Engineer: The target is a DUF98 domain-containing protein from Planctomycetia: MNGPEIEELLALFPGEPLAVSVVPADALPEPYRNLLVHEHHMTVTVEAHYRGPVDVRVLQSRRENSHYSREILLIHRSTHKVVQSGIVRIDLSLTSPEVREEILAERTPLGRILIDRGVMRRVHPTAYLRIEPGNRTEEWFGQRAVCYGRLAVLVLDERPAIEVLEVVAP

The starting design is a 72-residue minibinder: QKKGEKFPEPGIKNQIIAAMPPIPDKFDSEEDMEDYYENLAKFLDFLDKTPKEKFEGKTKEEIDKMFEEFLQ

Modelled complex:
């Protein structure tokens, strides 16, 4: 099954350009390989790495037909540091009413919602990314440094319901 | 959209992750919170590094005990 192209997700929220290349998983330096190369929940992985809860901040969102998309930051609660950025596109028709309501409330990180609701899902990473320093990553993270990220599809109840770009803080 | 197309059934590790208990909203102390997330990190590392064959054939009760050992 094919995942999204990064340009498709970036086009949902136009902004400063990203200089991105696809890299193999073994080209990711630590701790970014540990943070990105896995098939469990990204939110939980980031929380485990930073040893505490993260909160979601929605920068922009849009809704078209059954699809809801958002550009977000995950913020480590105790330090207020931005630890991840992301763009997610969700087919809401493939979510339960309860999960959909929580997603649209825009108060809880997606990974936490899925865990809390016991949603059967599979994470399918489709690409790992090296991102050169630039204005957009500086806007996200407050610094100009090489960043690493991934593209993935989350399969809910055997359907490819969620497409995601996830970039971890340098 | 390919509504009729289905992905393969989830593997045992994905089932384990889906069965995780809800993450607590509040902790009695900062020490309890730090212990929880340290154990969570150990659990995720254990799950990633353990071959899936080691989980096959286990009952739900056995898997729940594994969670208890990590997440108290």
């Amino acid at each position: 099954m094919n995942g999204p192209e990064i340009e498709e997700l970036l086009a949902l929220f136009p902004g400063e350009p990203l200089a991105v290349s696809v890299v193999p998983a073994d080209a990711l330096p630590e701790p970014y390989r540990n943070l990105l190369v896995h098939e469990h929940h990204m939110t939980v992985t980031v929380e485990a790495h930073y040893r505490g809860p993260v909160d979601v901040r929605v920068l922009q969102s849009r809704r078209e037909n059954s699809h809801y998309s958002r550009e977000i930051l995950l913020i480590h609660r105790s330090t207020h540091k931005v630890v991840q950025s992301g763009i997610v596109r969700i087919d809401l028709s493939l979510t339960s009413p309860e999960v959909r309501e929580e997603i649209l409330a825009e108060r809880t990180p997606l990974g936490r919602i899925l865990i809390d609701r016991g949603v059967m899902r599979r994470v399918h990473p489709t690409a790992y990314l090296r991102i050169e320093p630039g204005n957009r990553t500086e806007e996200w993270f407050g610094q100009r440094a090489v960043c690493y990220g991934r593209l993935a599809v989350l399969v809910l109840d055997e359907r490819p319901a969620i497409e995601v770009l996830e970039v971890v803080a340098p | 959209q390919k509504k009729g197309e289905k992905f393969p059934e989830p593997g045992i590790k994905n089932q384990i992750i889906a069965a995780m208990p809800p993450i607590p909203d509040k902790f009695d102390s900062e020490e309890d919170m730090e212990d929880y997330y340290e154990n969570l990190a150990k659990f995720l590392d254990f799950l990633d590094k353990t071959p899936k064959e080691k989980f096959e054939g286990k009952t739900k009760e056995e898997i729940d005990k594994m969670f208890e050992e990590f997440l108290q």

What does the site look like?

Analyst: All structures and binding effects here come from computation, not from laboratory measurement. The site mixes loops with short stretches of helix and strand. The binder's first helix lies against target His40, His41, Met120 and Arg122. Its second runs from target Pro53, past Arg51, Glu47, Ala48 and Val44, to His40.

Engineer: Is substituting I17V and L44P in the binder bad news for binding?

Analyst: Yes, the prediction is bad news. Binder Ile17, in the first helix, rests on target His40 and His41, and binder Leu44, in the second, on target His40 and Val44. The variant has no reliable bound position. Valine shortens one side chain and proline probably disrupts the other helix, but their effects can't be separated.

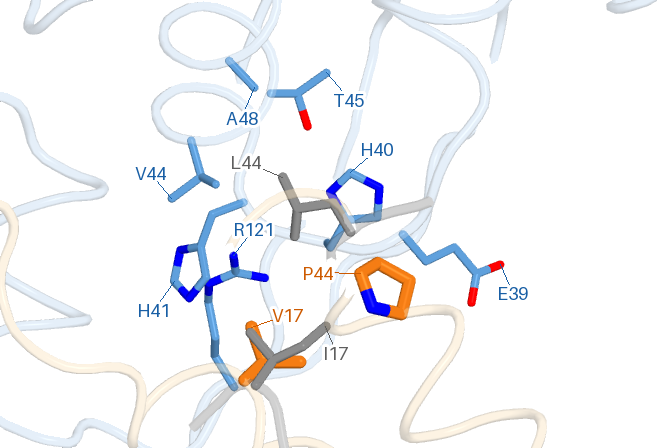
I17V and L44P near target His40, His41 and Val44, with old side chains gray, new ones orange and target residues blue. Dashes in these pictures mark polar contacts in a single prediction; a bond that most other predictions lack is treated as absent in the text.

Engineer: Can you tell me whether I23R with D48N improves or worsens binding?

Analyst: It improves predicted binding greatly. Binder Ile23, in the loop between those helices, leans on target Arg112. Arginine instead forms a salt bridge with target Glu47 and touches Pro53, despite the nearby positive Arg77 and Arg112. In the binder's second helix, Asn48 keeps aspartate's hydrogen bond to target His40. The binder also shifts, bringing its Asn14 against target His40 and Arg121. The salt bridge plausibly helps, though neither substitution is isolated. Both carry forward in the running best.

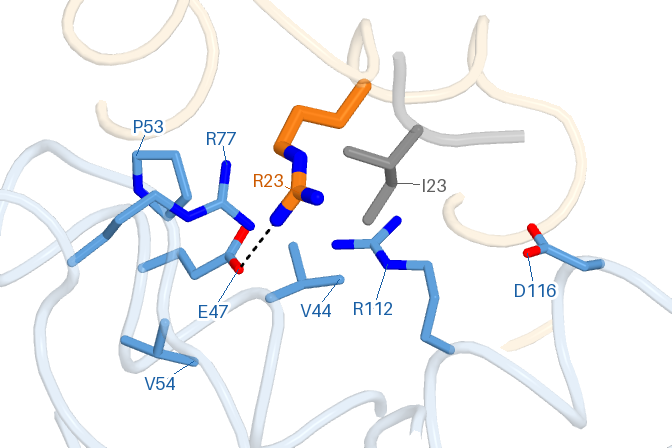
I23R among target Glu47, Pro53, Arg77 and Arg112.

Engineer: Say whether G11S raises binding.

Analyst: It doesn't; it lowers predicted binding. Binder Gly11, in the loop before the first helix, grazes target Arg121 and Arg122. Serine hydrogen-bonds to target Glu39, but the binder moves and its Asn14 loses target His40 and Arg121, which may outweigh the new bond.

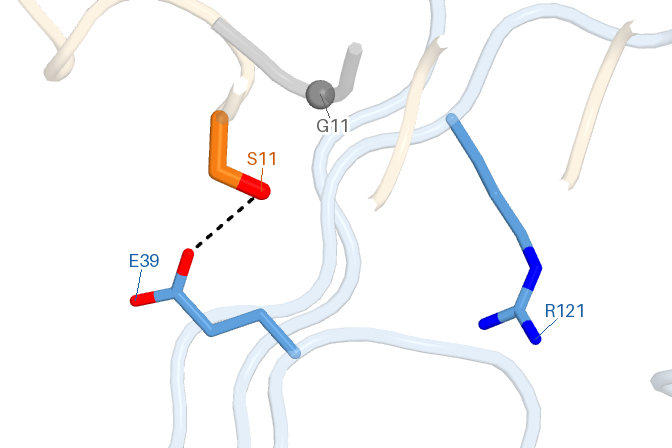
G11S with target Glu39 and Arg121.

Engineer: Hypothetically, would F7I make the binder worse or better?

Analyst: Worse, as modelled. Neither side chain at this loop position holds a lasting contact with the target. Binder Asn14 loses its hydrogen bond to target Arg121, but the contacts don't show why.

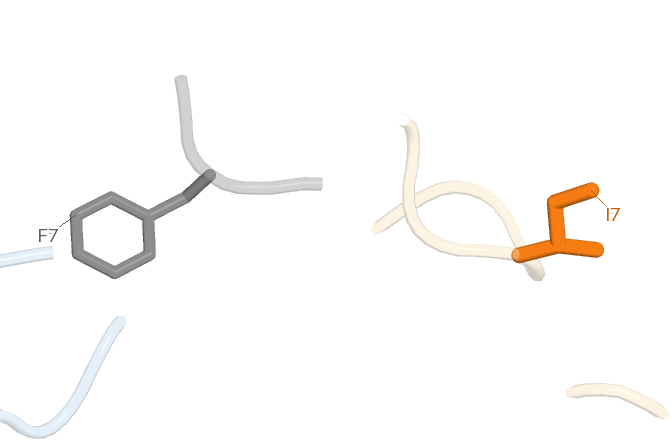
F7I, with the old binder laid onto the new pose and no target residue near enough to draw.

Engineer: Does G11Y with F27Y reduce affinity?

Analyst: Yes, it reduces computed affinity. Unlike glycine, binder Tyr11 lies against target Met120, Arg121 and Arg122 and hydrogen-bonds to Glu158. Binder Phe27, also in a loop, brushes target Pro53, whereas tyrosine there makes no lasting contact. The added contacts don't explain the decline, and either substitution could be responsible.

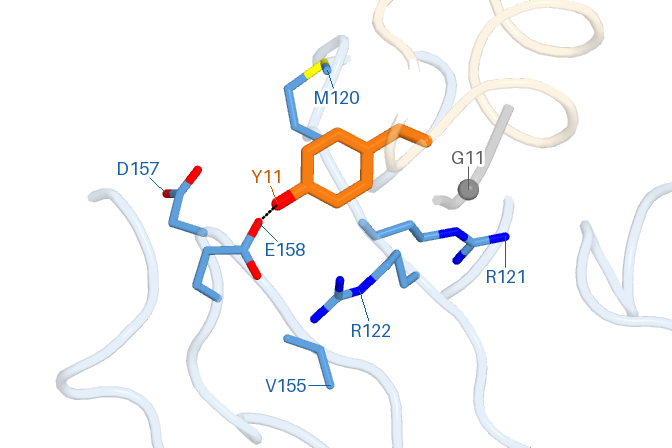
G11Y beside target Met120, Arg121, Arg122 and Glu158.

Engineer: Is N48I bad news for binding?

Analyst: Yes, very bad news in the prediction. Binder Asn48 hydrogen-bonds to target His40. Isoleucine's side chain cannot, and it settles against target Asn34, while binder Asn14 loses target Arg121. This spot seems to suit a small polar group.

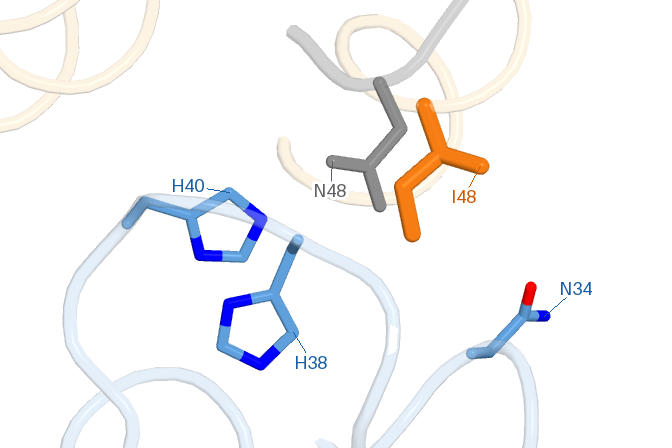
N48I near target Asn34, His38 and His40.

Engineer: Does R23V with N48W improve or worsen binding?

Analyst: It worsens predicted binding sharply, leaving no trustworthy placement on the target. Valine cannot make binder Arg23's salt bridge to target Glu47, and bulky tryptophan replaces the asparagine bonded to target His40. Either change may matter.

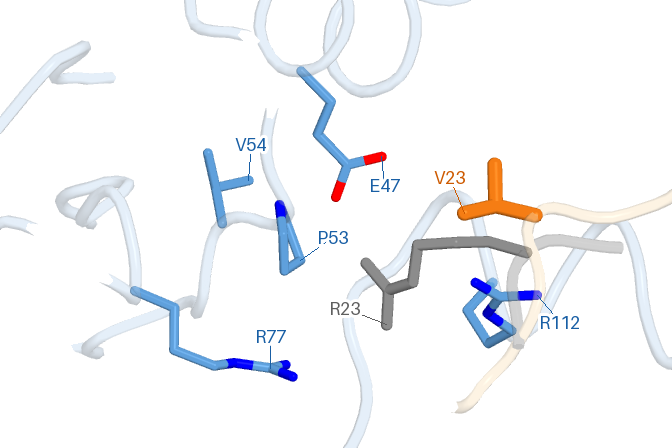
R23V with target Glu47, Pro53 and Arg112.

Engineer: Say whether F7Y with Y37D raises binding.

Analyst: It doesn't; modelled binding falls steeply, and the bound arrangement becomes uncertain. Binder Phe7 has no stable target contact, but binder Tyr37, in the second helix, hydrogen-bonds to target Glu47 and covers Arg51, Gly52 and Pro53. Aspartate removes that ring and would put negative charge near the glutamate, making Y37D the likelier cause, though it isn't isolated.

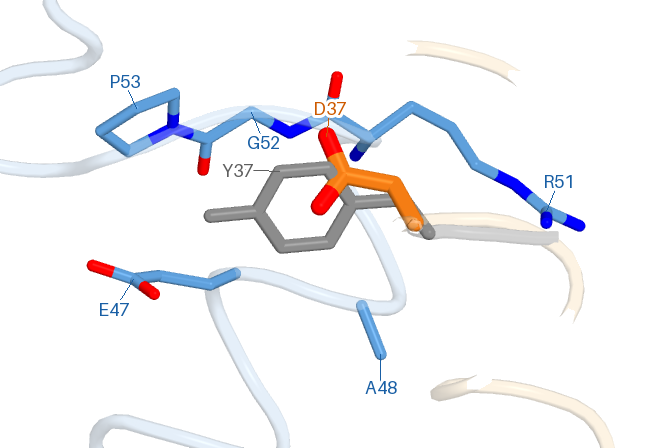
Y37D laid onto the earlier design's pose, by target Glu47, Arg51, Gly52 and Pro53.

Engineer: Would P21F make the binder worse or better?

Analyst: Better, by prediction. Neither proline nor phenylalanine at this loop position steadily touches the target. Elsewhere, binder Asn14 trades its earlier contacts with target Arg121 for hydrogen bonds to the backbones of target His41 and Arg121, and binder Met33 meets target Pro53. Replacing a rigid proline may let the binder settle differently. P21F joins the running best.

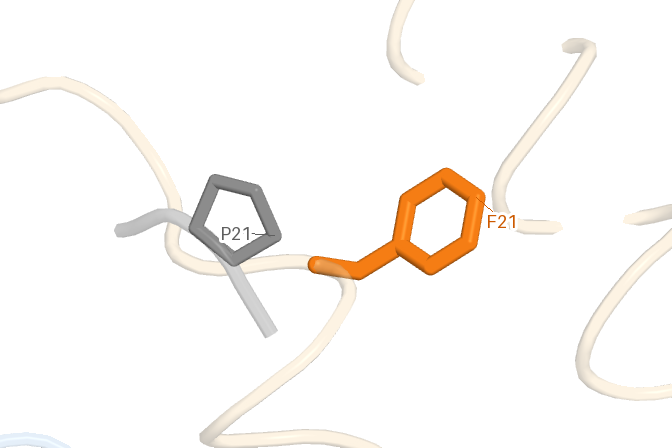
P21F, with the old binder laid onto the new pose and no target residue close enough to show.

Engineer: Does R23N reduce affinity?

Analyst: Yes, expected affinity drops. Asparagine still touches target Arg112 and adds a hydrogen bond to Asp116, but gives up the salt bridge to Glu47. Binder Tyr37 also loses its hydrogen bond to that glutamate, so the new bond seems a poor trade.

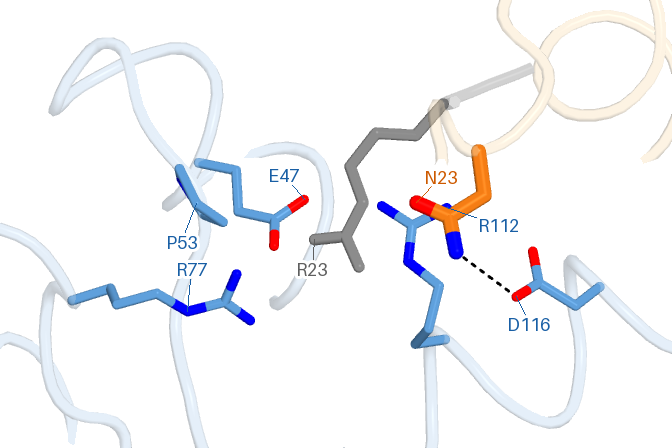
R23N among target Glu47, Arg112 and Asp116.

Engineer: Is R23W bad news for binding?

Analyst: Yes, it is predicted to be. Tryptophan spreads over target Thr43, Val44, Arg112 and Ile115, but has no charge to pair with Glu47. Binder Asn14 also loses its bond to the backbone of target Arg121. Broader packing apparently doesn't replace the salt bridge.

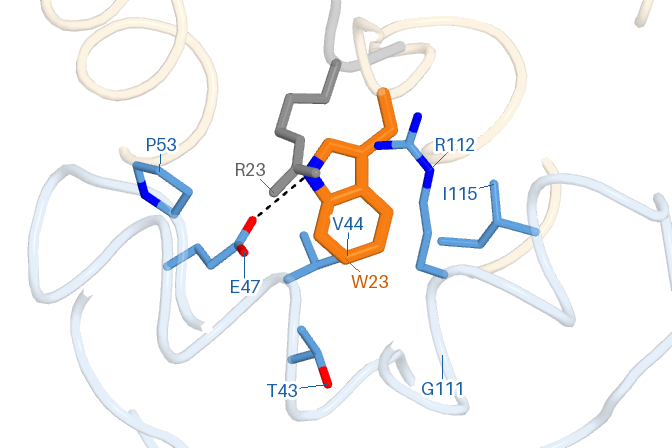
R23W with target Thr43, Val44, Glu47, Arg112 and Ile115.

Engineer: Can you tell me whether P10D improves or worsens binding?

Analyst: Neither; the prediction looks neutral. Binder Pro10, in a loop, skims target Met120 and Arg122. Aspartate forms a salt bridge with that arginine but sits near target Glu158, so attraction and repulsion may cancel. The running best keeps proline.

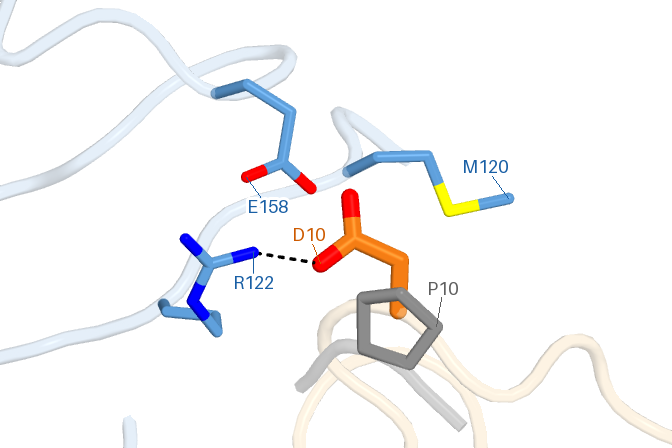
P10D near target Met120, Arg122 and Glu158.

Engineer: Say whether K13H raises binding.

Analyst: It does, in the model. Binder Lys13, in the first helix, has no persistent partner on the target, whereas histidine rests against target His40. Binder Leu44 now touches that residue too, and binder Glu9 gains a salt bridge to target Arg122, albeit near Glu158. Fuller packing around target His40 may explain the gain. K13H enters the running best.

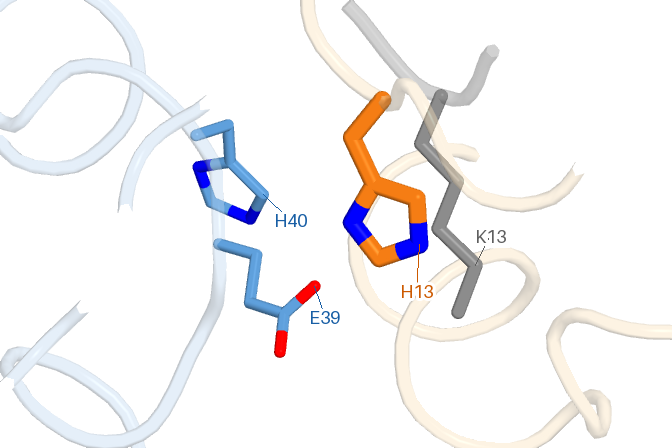
K13H beside target Glu39 and His40.

Engineer: Hypothetically, would R23D with Y37L make binding worse or better?

Analyst: Far worse, as computed, with no dependable bound structure. Binder Arg23 and Tyr37 both engage target Glu47. Aspartate reverses the arginine's charge, and leucine lacks tyrosine's hydroxyl and flat ring. Losing both partners of that glutamate is a plausible cause, but each substitution's share is unknown.

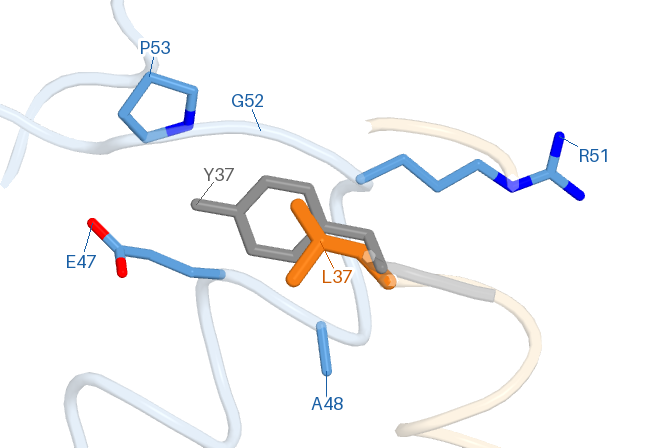
Y37L with target Glu47, Arg51, Gly52 and Pro53.

Engineer: Does N14A with E38Q reduce affinity?

Analyst: Yes, it reduces predicted affinity. Binder Asn14, in the first helix, nestles against target His40, His41 and Ile115, hydrogen-bonding to His41 and the Arg121 backbone. Alanine engages only that arginine, and binder Ile17 and Ala18 lose target Ile115. In the second helix, binder Gln38 rests on target Arg51, which glutamate hardly reaches. The lost asparagine network looks the likelier cause, without being isolated.

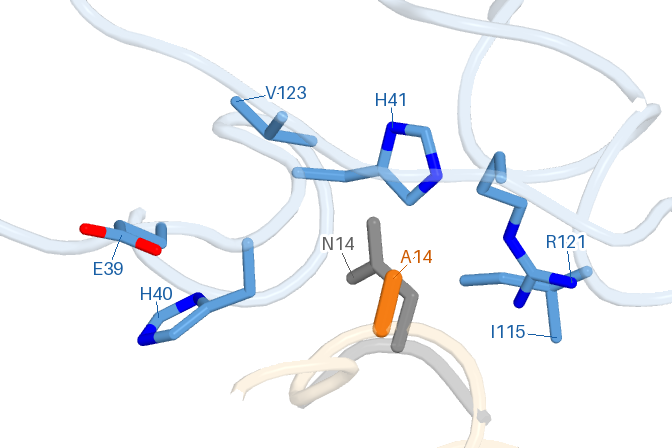
N14A among target His40, His41, Ile115 and Arg121.

Engineer: Is R23P bad news for binding?

Analyst: Yes, modelled binding weakens. Proline only grazes target Arg112, and target Glu47 loses both the salt bridge and the hydrogen bond from binder Tyr37. As with asparagine and tryptophan, the missing positive charge is a likely reason.

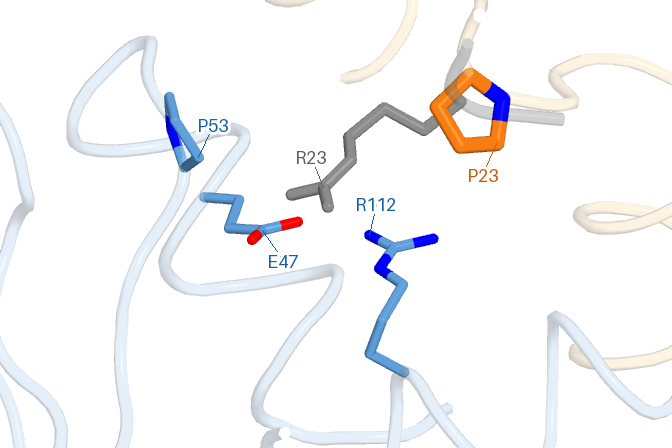
R23P near target Glu47, Pro53 and Arg112.

Engineer: Does M33W improve or worsen binding?

Analyst: It worsens predicted binding greatly. Binder Met33, in the second helix, lies on target Pro53. Tryptophan keeps that contact and adds target Gly52, so the contacts don't account for the drop. A rigid, bulky ring may fit less well than flexible methionine.

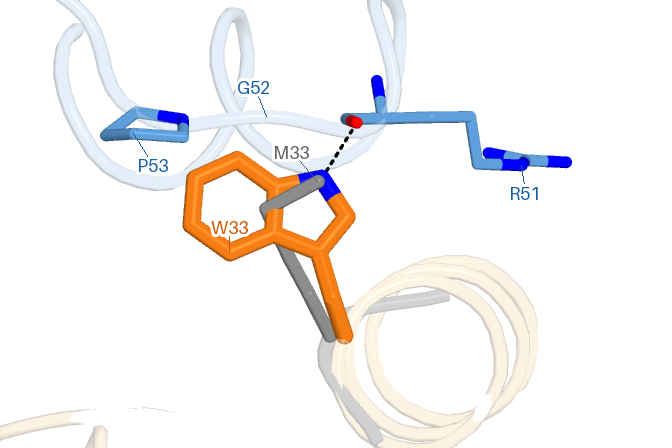
M33W beside target Arg51, Gly52 and Pro53.

Engineer: Say whether N14E with K52L raises binding.

Analyst: It doesn't; computed binding is far lower. Binder Glu14 gains a salt bridge to target Arg121 but, of asparagine's hydrogen bonds, keeps only the one to the target's His41 backbone. Binder Lys52, in a loop, forms a salt bridge with target Glu39, which leucine scarcely reaches. Binder Ile17 and Ala18 also lose target Ile115, and binder Met33 loses target Pro53. The new charge pair apparently can't offset these losses, and neither substitution can be blamed alone.

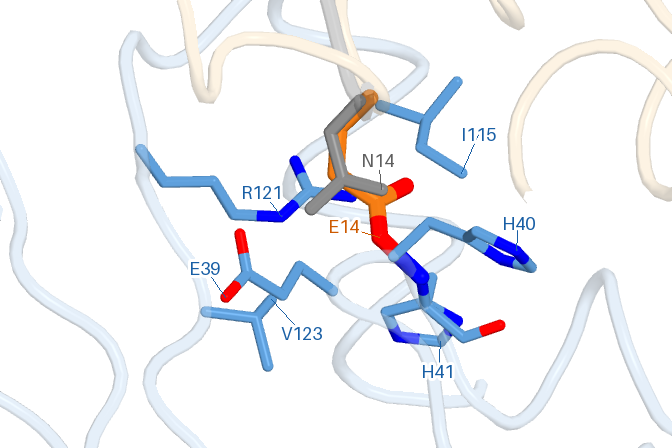
N14E with target His40, His41, Ile115 and Arg121.

Engineer: Which design is best overall?

Analyst: The one carrying K13H, P21F, I23R and D48N, which is predicted to bind far better than the start, with a confidently modelled interface: QKKGEKFPEPGIHNQIIAAMFPRPDKFDSEEDMEDYYENLAKFLDFLNKTPKEKFEGKTKEEIDKMFEEFLQ

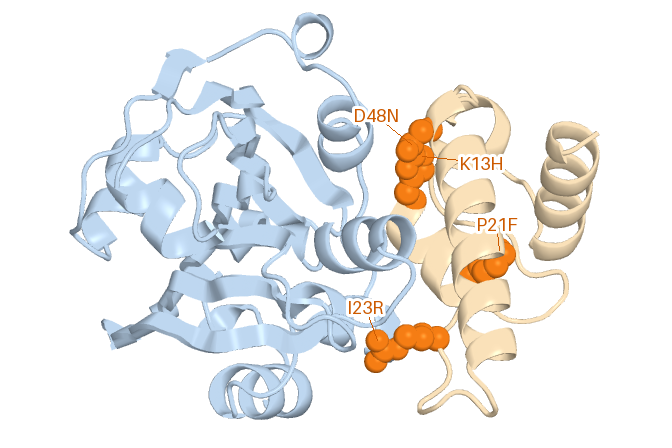
The whole final complex, with the target pale blue, the binder pale orange and side chains that differ from the start as orange spheres.

Engineer: What does this target want from a binder?

Analyst: The predictions favor two anchoring regions. At target Glu47, they favor a long positive side chain, binder Arg23, alongside binder Tyr37, which offers a hydrogen bond while covering target Arg51 through Pro53. Around target His40 and His41, they favor binder His13 for packing and appear to favor Asn14's compact amide for hydrogen bonding. The evidence for binder Tyr37 and Asn14 comes only from paired substitutions.

Nonpolar binder residues support these anchors: Ile17 and Ala18 on target Ile115, Leu40 and Leu44 on target Val44, and Met33 on target Pro53. Binder Glu9 and Lys52 add salt bridges to target Arg122 and Glu39. The predictions also favor binder Phe7, Gly11, Phe21 and a small polar residue at 48, though none holds a steady target contact in the final model.

They argue against removing the charge at binder position 23, putting tryptophan at 33 or isoleucine at 48, and probably against proline within the second helix. Extra contacts alone are a poor guide, since several designs gain them and still lose predicted binding.